# Nanobody design against an Elusimicrobiota protein-tyrosine-phosphatase

The target is a protein-tyrosine-phosphatase from unclassified Elusimicrobiota.

Target sequence, possibly a single domain: MSFARRVLFVCTGNVCRSAMAEQLLRRLAAVRGLGLETRSCGTAAESYFEVPPVVSRLLASRGVPPFAHTARLVTRESLRWADLVLAMTAAHVEHLVEKYPEFGDKVRLLREQAGFGEQDVADPMGRPDEAFAACLSSIEESIEALIRNGFMPPAPEMR

Starting nanobody, numbered sequentially rather than by an antibody scheme: QVQLQESGGGLVQPGGSLRLSCAASGSISSLLAVGWYRQPPGKQREWVATILRKGKTKYADSVKGRFAISRDNAKNTVYLQMNDLKPEDTAVYYCNAVEVRGTSWGQGTQVTVSS

Backbone model:
Amino acid sequence: MSFARRVLFVCTGNVCRSAMAEQLLRRLAAVRGLGLETRSCGTAAESYFEVPPVVSRLLASRGVPPFAHTARLVTRESLRWADLVLAMTAAHVEHLVEKYPEFGDKVRLLREQAGFGEQDVADPMGRPDEAFAACLSSIEESIEALIRNGFMPPAPEMR
Amino acid sequence: QVQLQESGGGLVQPGGSLRLSCAASGSISSLLAVGWYRQPPGKQREWVATILRKGKTKYADSVKGRFAISRDNAKNTVYLQMNDLKPEDTAVYYCNAVEVRGTSWGQGTQVTVSS
Repeated sequence: MSFARRVLFVCTGNVCRSAMAEQLLRRLAAVRGLGLETRSCGTAAESYFEVPPVVSRLLASRGVPPFAHTARLVTRESLRWADLVLAMTAAHVEHLVEKYPEFGDKVRLLREQAGFGEQDVADPMGRPDEAFAACLSSIEESIEALIRNGFMPPAPEMR
Repeated sequence: QVQLQESGGGLVQPGGSLRLSCAASGSISSLLAVGWYRQPPGKQREWVATILRKGKTKYADSVKGRFAISRDNAKNTVYLQMNDLKPEDTAVYYCNAVEVRGTSWGQGTQVTVSS
């Protein structure tokens, strides 16, 4: 750990994709001694939304222990907190940039930032467990690539 | 990634005006946003104004009513008209382009408002 990096994951409901990403990165950061903090939120999250049991089960298979999670709506404060905002889809990127243009310089599409091109992480809600597993695999692959590349903050602020 | 070049900075007296330009190396019509940021001496870079792909403009409170952002898609250029300039507007002004693929920054242009 050499410095604090604040990474915010964003999806719609904040109970699947962005929650998976947050918990997986938190686990990997702890195991590997990475000096970063992570949070997640959703563009339409409600606090009563619950993480599906399949998400917890899949994360457990990746070594993520049981976790508490409250779905949270994206706020200006959460965007200000972040050094890097990683959205699951291009539509999420567009929404964030349109609604919060003052933070547009730190918003990225997860798969693109990870080097896999302009790809969405599709919403697995309402689909078979295999869709959730594929979703987690895509997120895991992306996070591994970002860790390998050193999690770069947004463009320089001190020049 | 689009390349950006700012111009139009300079020395101006309080109450004066300047127009900054941000020329892009490619089409700006597909960008999600083009924004202006500034870094005052010894301070962190701060947001000034943004023009969104659909044409809507947004401004920081400190510049509302004095600054106007606009674009010319045919010239691939975004402008920042700065009126009623004040000493606190002194900064290096940076253009920023936002795409789904990431962001691009210009190298900056100095604006100095002093006696």

Every structure and binding outcome here is a computed prediction, not a measurement.

## Design 1: T50N and G102S

The predicted effect of T50N and G102S on binding, judged against the starting nanobody, is a large reduction. Beforehand, T50 in CDR2 rests against target P101, and G102 in CDR3 only grazes target R108. Asparagine lacks threonine's methyl group, a natural partner for a proline ring, while serine restricts a flexible backbone. The pair yields no reliable bound structure, so either could be responsible. The starting nanobody remains the current lead.

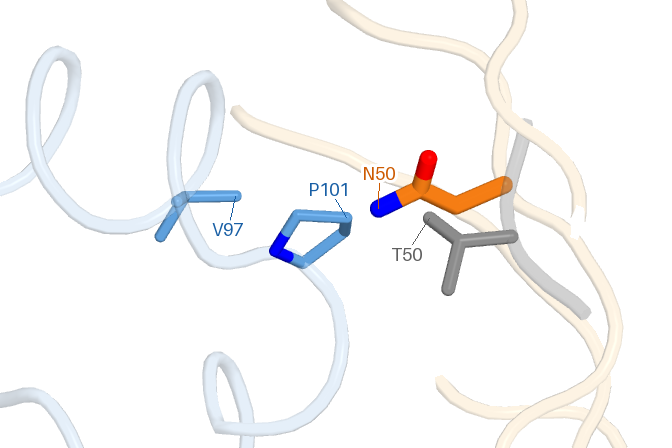
T50N beside target V97 and P101, with the old side chain in gray, the new one in orange and target residues in blue. In every panel, a dashed line is a polar contact in that particular model; the text follows the consensus of the predictions, so the two can differ.

## Design 2: L32N and T103S

Relative to the current lead, L32N with T103S seems to strongly disfavor complex formation in the prediction. In the lead, CDR1 residue L32 lies against target E94, while CDR3 residue T103 contacts target D105 and hydrogen-bonds to target R108. Serine retains the hydroxyl, but asparagine replaces a nonpolar side chain with an amide, plausibly the more disruptive change. The model cannot place this variant with confidence, and neither substitution is kept.

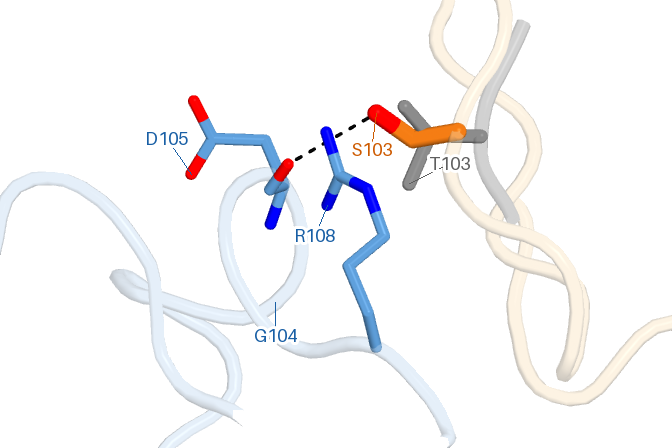
T103S with target G104, D105 and R108.

## Design 3: L52S and K58Q

L52S with K58Q, both in CDR2, is predicted to be unfavorable for binding. L52 sits against target E98, which the smaller serine hardly reaches. Q58 preserves the lysine's contact with target P101 and adds a hydrogen bond to the backbone of target E98. Elsewhere, the Y37 bond to target D105, the T103 bond to target R108 and the V98 contact with target G104 disappear. The new bond apparently cannot offset these losses, and the lead stands.

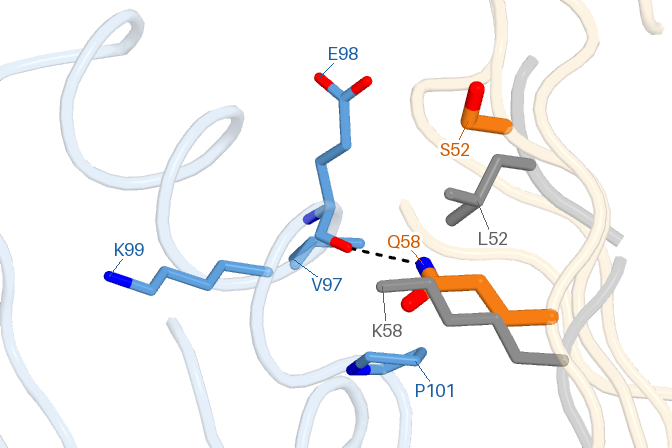
K58Q and L52S with target V97, E98, K99 and P101.

## Design 4: R101L and T103S

The computed effect of R101L and T103S on binding is a reduction. In CDR3, R101 lies along target E112. Leucine touches both target E112 and E118, but brings no positive charge to these acidic residues, which may explain the decline. S103 still hydrogen-bonds to target R108 while giving up threonine's packing, and binder N96 gains contact with target D105. Both substitutions are dropped.

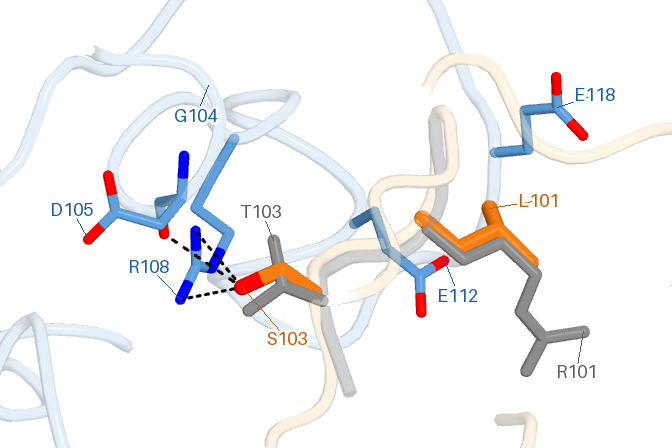
T103S and R101L with target G104, D105, R108, E112 and E118.

## Design 5: V98T and R101Y

Against the current lead, V98T with R101Y is modelled as disfavoring complex formation. V98 in CDR3 fits against target V97 and G104, whereas the similarly shaped but more polar threonine only brushes them. Y101 reaches target E112 and E118, again without a complementary charge. Y37 also loses its hydrogen bond to target D105, and W105 its contact with target A155. Poorer packing and lost charge may both contribute, and the lead is unchanged.

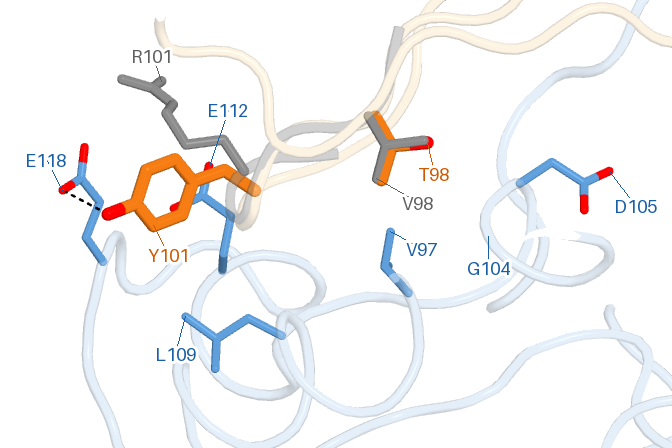
R101Y and V98T with target V97, G104, D105, L109, E112 and E118.

## Design 6: T50L and G102S

T50L with G102S is expected to be highly unfavorable for binding. No dependable pose emerges, and the design is set aside. Leucine offers target P101 more nonpolar surface than threonine does, but may be too bulky. Because G102S is shared with design 1, the loss of glycine near target R108 could equally explain both results.

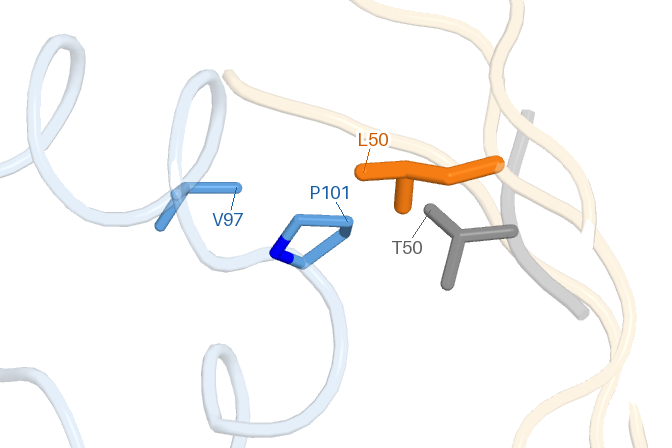
T50L with target V97 and P101.

## Design 7: R53K and V100I

The predicted effect of R53K and V100I on binding is an improvement. In CDR3, V100 contacts target A90, L109 and E118. The slightly longer isoleucine keeps target A90 and E118 and reaches helical V93 in place of L109. In CDR2, R53 skims target E94, while lysine has no lasting contact. W105 loses target A155. A better fit to the nonpolar patch is a reasonable explanation, though the substitutions are not separated. Both enter the new lead.

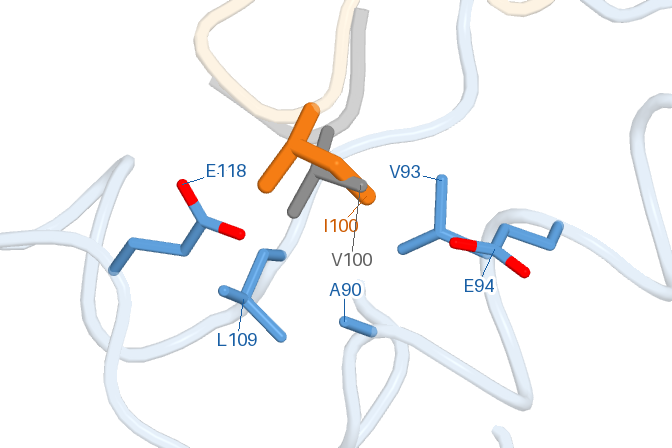
V100I with target A90, V93, E94, L109 and E118.

## Design 8: L32N and R101H

Relative to the current lead, L32N with R101H seems to sharply disfavor the modelled complex. The pair removes the leucine beside target E94 and puts a shorter, mostly neutral histidine where arginine meets target E112. As in design 2, a variant carrying N32 has no trustworthy bound structure, which casts suspicion on the asparagine without clearing the histidine. Neither is kept.

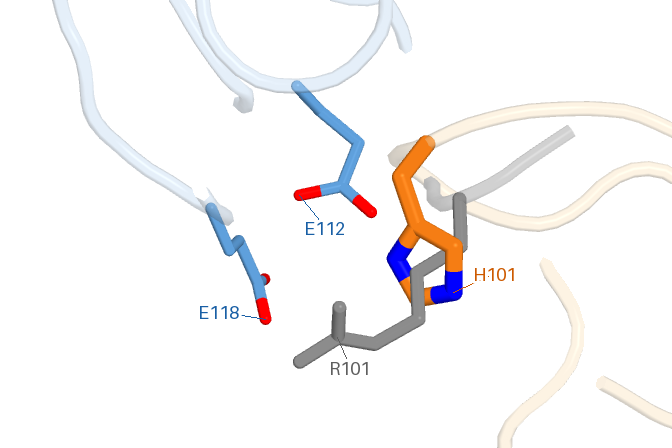
R101H with target E112 and E118.

## Design 9: L32N and G102E

L32N with G102E is predicted to be very unfavorable for binding. Glutamate might in principle pair with target R108, which G102 grazes, but the binding pose is too uncertain to show this. L32N has now given the same result with three different partners, suggesting that the spot beside target E94 needs a nonpolar side chain. The lead holds.

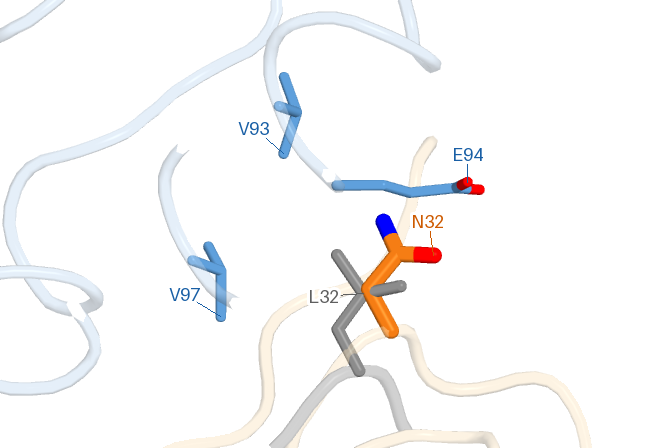
L32N with target V93, E94 and V97.

## Design 10: A33S and T103S

The modelled effect of A33S and T103S on binding, judged against the current lead, is an improvement. Position 33 in CDR1 only brushes target V97, before and after. T103 leans on target D105 and R108, whereas serine stays against D105 and hydrogen-bonds to its backbone. Shedding the methyl may let the hydroxyl settle there. However, T103S also appears in designs 2 and 4, so any benefit may depend on its partners or on the lead. Both substitutions carry forward.

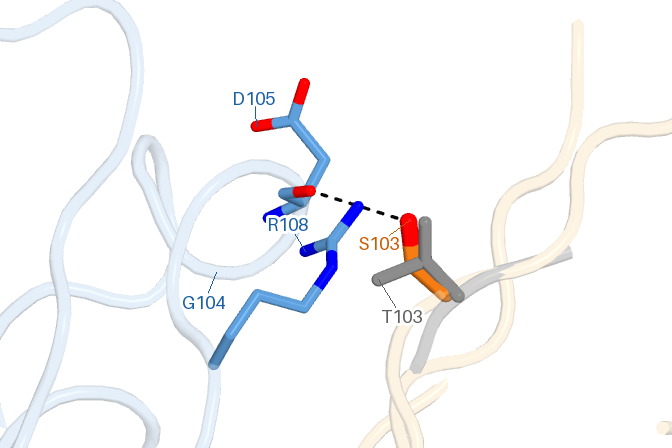
T103S with target G104, D105 and R108.

## Design 11: K58L and V98L

Compared with the current lead, K58L with V98L is computed to strongly disfavor complex formation. L58 still meets target P101 but lacks the lysine's hydrogen bond to the backbone of target E98. L98 touches target V97 and G104, just as valine does. Meanwhile, L32 loses target V97, and S103 loses its bond to the backbone of target D105. The larger residue at 98 may be nudging its neighbors out of place. The design is discarded.

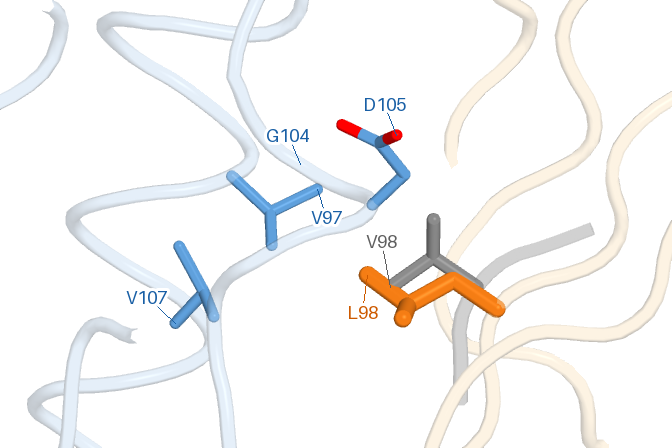
V98L with target V97, G104, D105 and V107.

## Design 12: K58H and E99S

K58H with E99S is predicted to be favorable for binding. Histidine keeps the contact with target P101 and, like leucine, forgoes the bond to the backbone of target E98, so that bond appears dispensable. Position 99 in CDR3 has no persistent target contact either way, though removing a carboxylate may ease the approach to an acidic surface. Y37 now lies against target D105 and hydrogen-bonds to it, and S103 bonds to target R108. The pair forms the new lead.

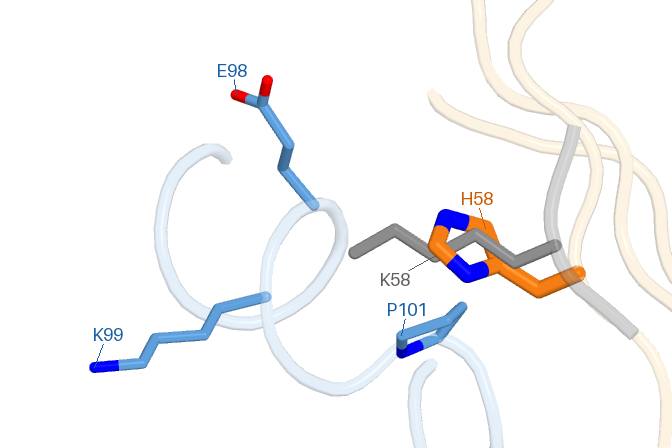
K58H with target E98, K99 and P101.

## Design 13: L52V and G102Q

The expected effect of L52V and G102Q on binding is a reduction. L52 spans target V97 and E98, but the shorter valine reaches only E98. Q102 has no stable contact to replace glycine's light touch on target R108. Y37 and N96 both lose their hold on target D105. Together with design 3, this suggests that leucine's reach matters at 52, although the lost glycine may share the cost. The lead is retained.

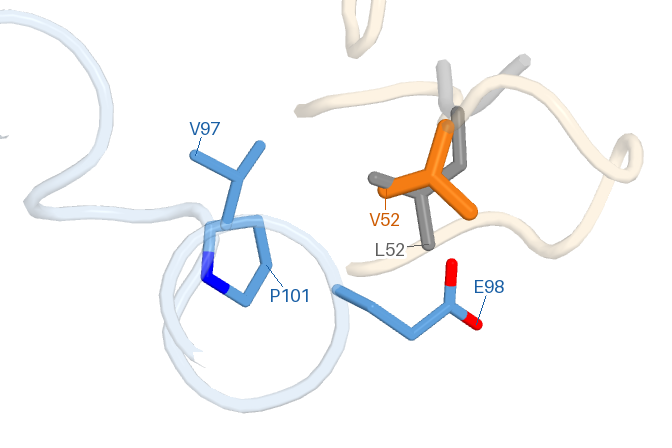
L52V with target V97, E98 and P101.

## Design 14: T50D and R101Y

Relative to the current lead, T50D with R101Y seems to heavily disfavor complex formation in the prediction. No credible pose remains. Aspartate puts a negative charge where T50 meets the nonpolar ring of target P101, and tyrosine cannot make the salt bridge that R101 now forms with target E112. Since design 5 still docks with Y101, T50D is the likelier cause, though the leads differ. Neither is adopted.

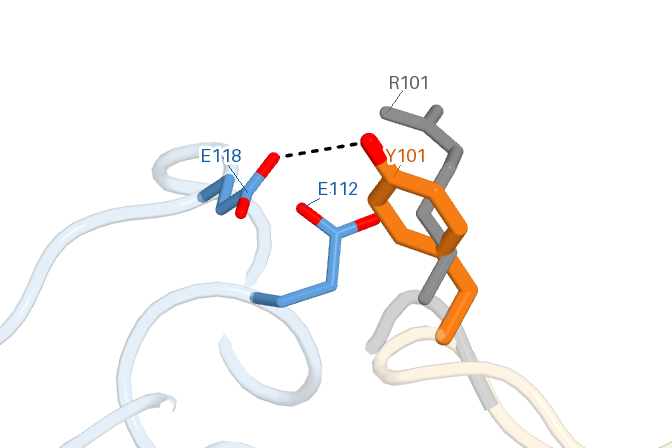
R101Y with target E112 and E118.

## Design 15: L32Y and K53R

L32Y with K53R is modelled as highly unfavorable for binding. Tyrosine retains leucine's contacts with target E94 and V97 and adds V93. The restored R53 forms a salt bridge with target E94, where lysine has no steady contact. R101, however, loses its packing against target E112. These contacts do not readily explain so large a drop, though the bulky ring may shift the nanobody's seating. The lead stays.

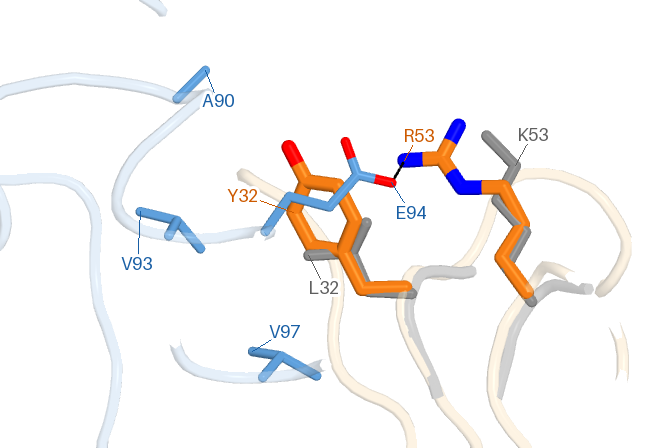
L32Y and K53R with target A90, V93, E94 and V97.

## Design 16: L32I and H58G

The predicted effect of L32I and H58G on binding is a reduction. Isoleucine meets the same target residues as leucine, E94 and V97. Glycine abandons histidine's contact with target P101, which framework W47 now touches, and S103 no longer packs against target D105. The missing side chain at 58 is the more visible loss, but isoleucine's different branching may also matter. Both substitutions are dropped.

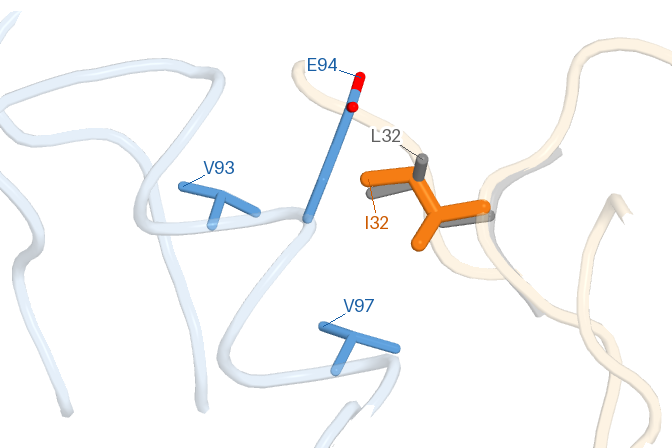
L32I with target V93, E94 and V97.

## Design 17: L52G and I100L

Against the current lead, L52G with I100L is computed to disfavor complex formation. Glycine gives up leucine's contacts with target V97 and E98, continuing the pattern of smaller residues at 52. I100 in this lead touches target A90, V93, L109 and E118, and leucine misses L109. Both changes thin the packing, which probably accounts for the result. The lead is unchanged.

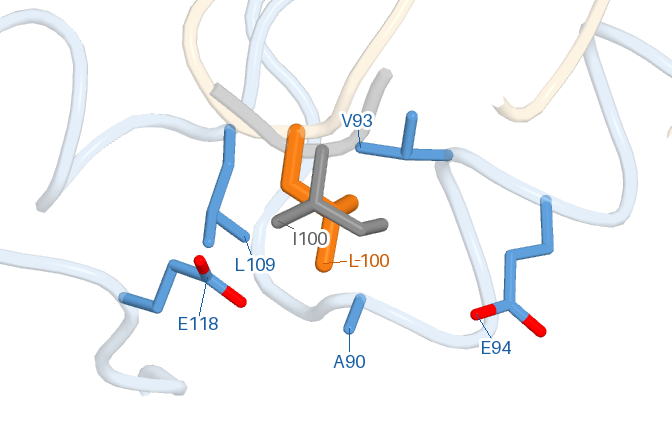
I100L with target A90, V93, E94, L109 and E118.

## Design 18: V98T and I100F

V98T with I100F is predicted to be very unfavorable for binding. T98 trades valine's packing on target G104 for a hydrogen bond to its backbone. F100 keeps isoleucine's contacts, adds target E94 and forms a backbone-to-backbone hydrogen bond with target L109. Yet L32 loses target E94, Y37 its bond to the backbone of target E102, and S103 its bond to target R108. The local gains may come at the expense of the wider fit, and neither substitution is kept.

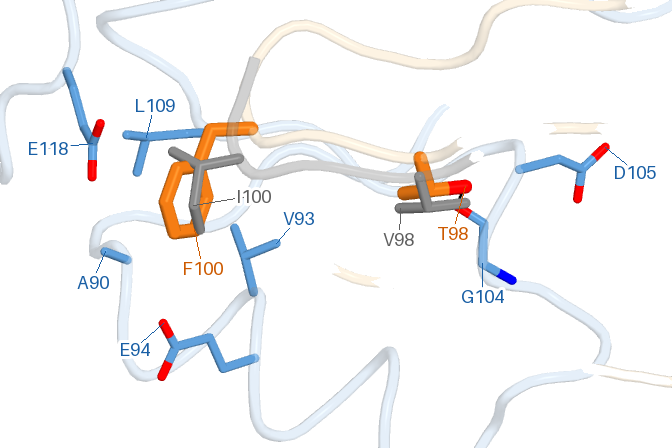
I100F and V98T with target A90, V93, E94, G104, D105, L109 and E118.

## Final design and what the target wants

Design 12 is the best overall, carrying A33S, R53K, K58H, E99S, V100I and T103S. It has a confidently modelled interface and is predicted to bind far better than the starting nanobody.

Final sequence: QVQLQESGGGLVQPGGSLRLSCAASGSISSLLSVGWYRQPPGKQREWVATILKKGKTHYADSVKGRFAISRDNAKNTVYLQMNDLKPEDTAVYYCNAVSIRGSSWGQGTQVTVSS

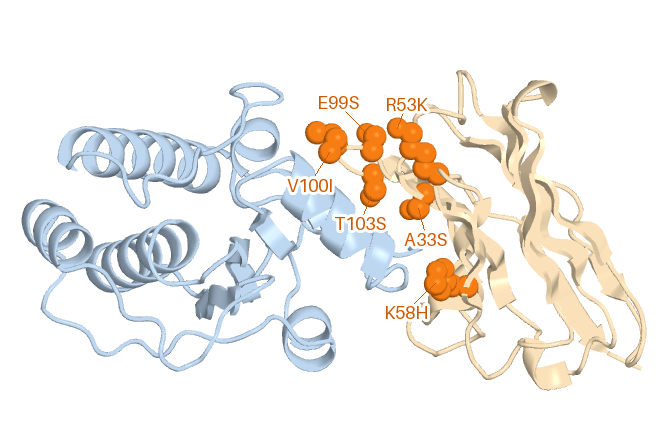
The whole final complex, with the target in pale blue, the binder in pale orange and side chains that differ from the start as orange spheres.

The predictions favor medium-sized aliphatic side chains along the target's helices: L32 against target E94 and V97, L52 against target V97 and E98, V98 against target G104, and I100 on the patch formed by target A90, V93, L109 and E118. Around target P101, they favor a compact threonine at binder position 50 and histidine at 58.

They also favor a polar network centered on target D105, with hydrogen bonds from binder Y37 and S103, a salt bridge from R45 and packing from N96 and W105. S103 also bonds to target R108, and a positively charged R101 pairs with target E112. Framework residues extend the interface, with W47 on target E102, Y94 on target M158 and W105 on target A155.

The predictions argue against asparagine or tyrosine at binder position 32, shortening L52, removing the side chain at 58, making V98 polar or larger, leucine or phenylalanine at 100, and replacing T50, R101 or G102. Because substitutions come in pairs, these preferences are inferences. Overall, the predictions favor modest changes that preserve the existing fit over new contacts that disturb it.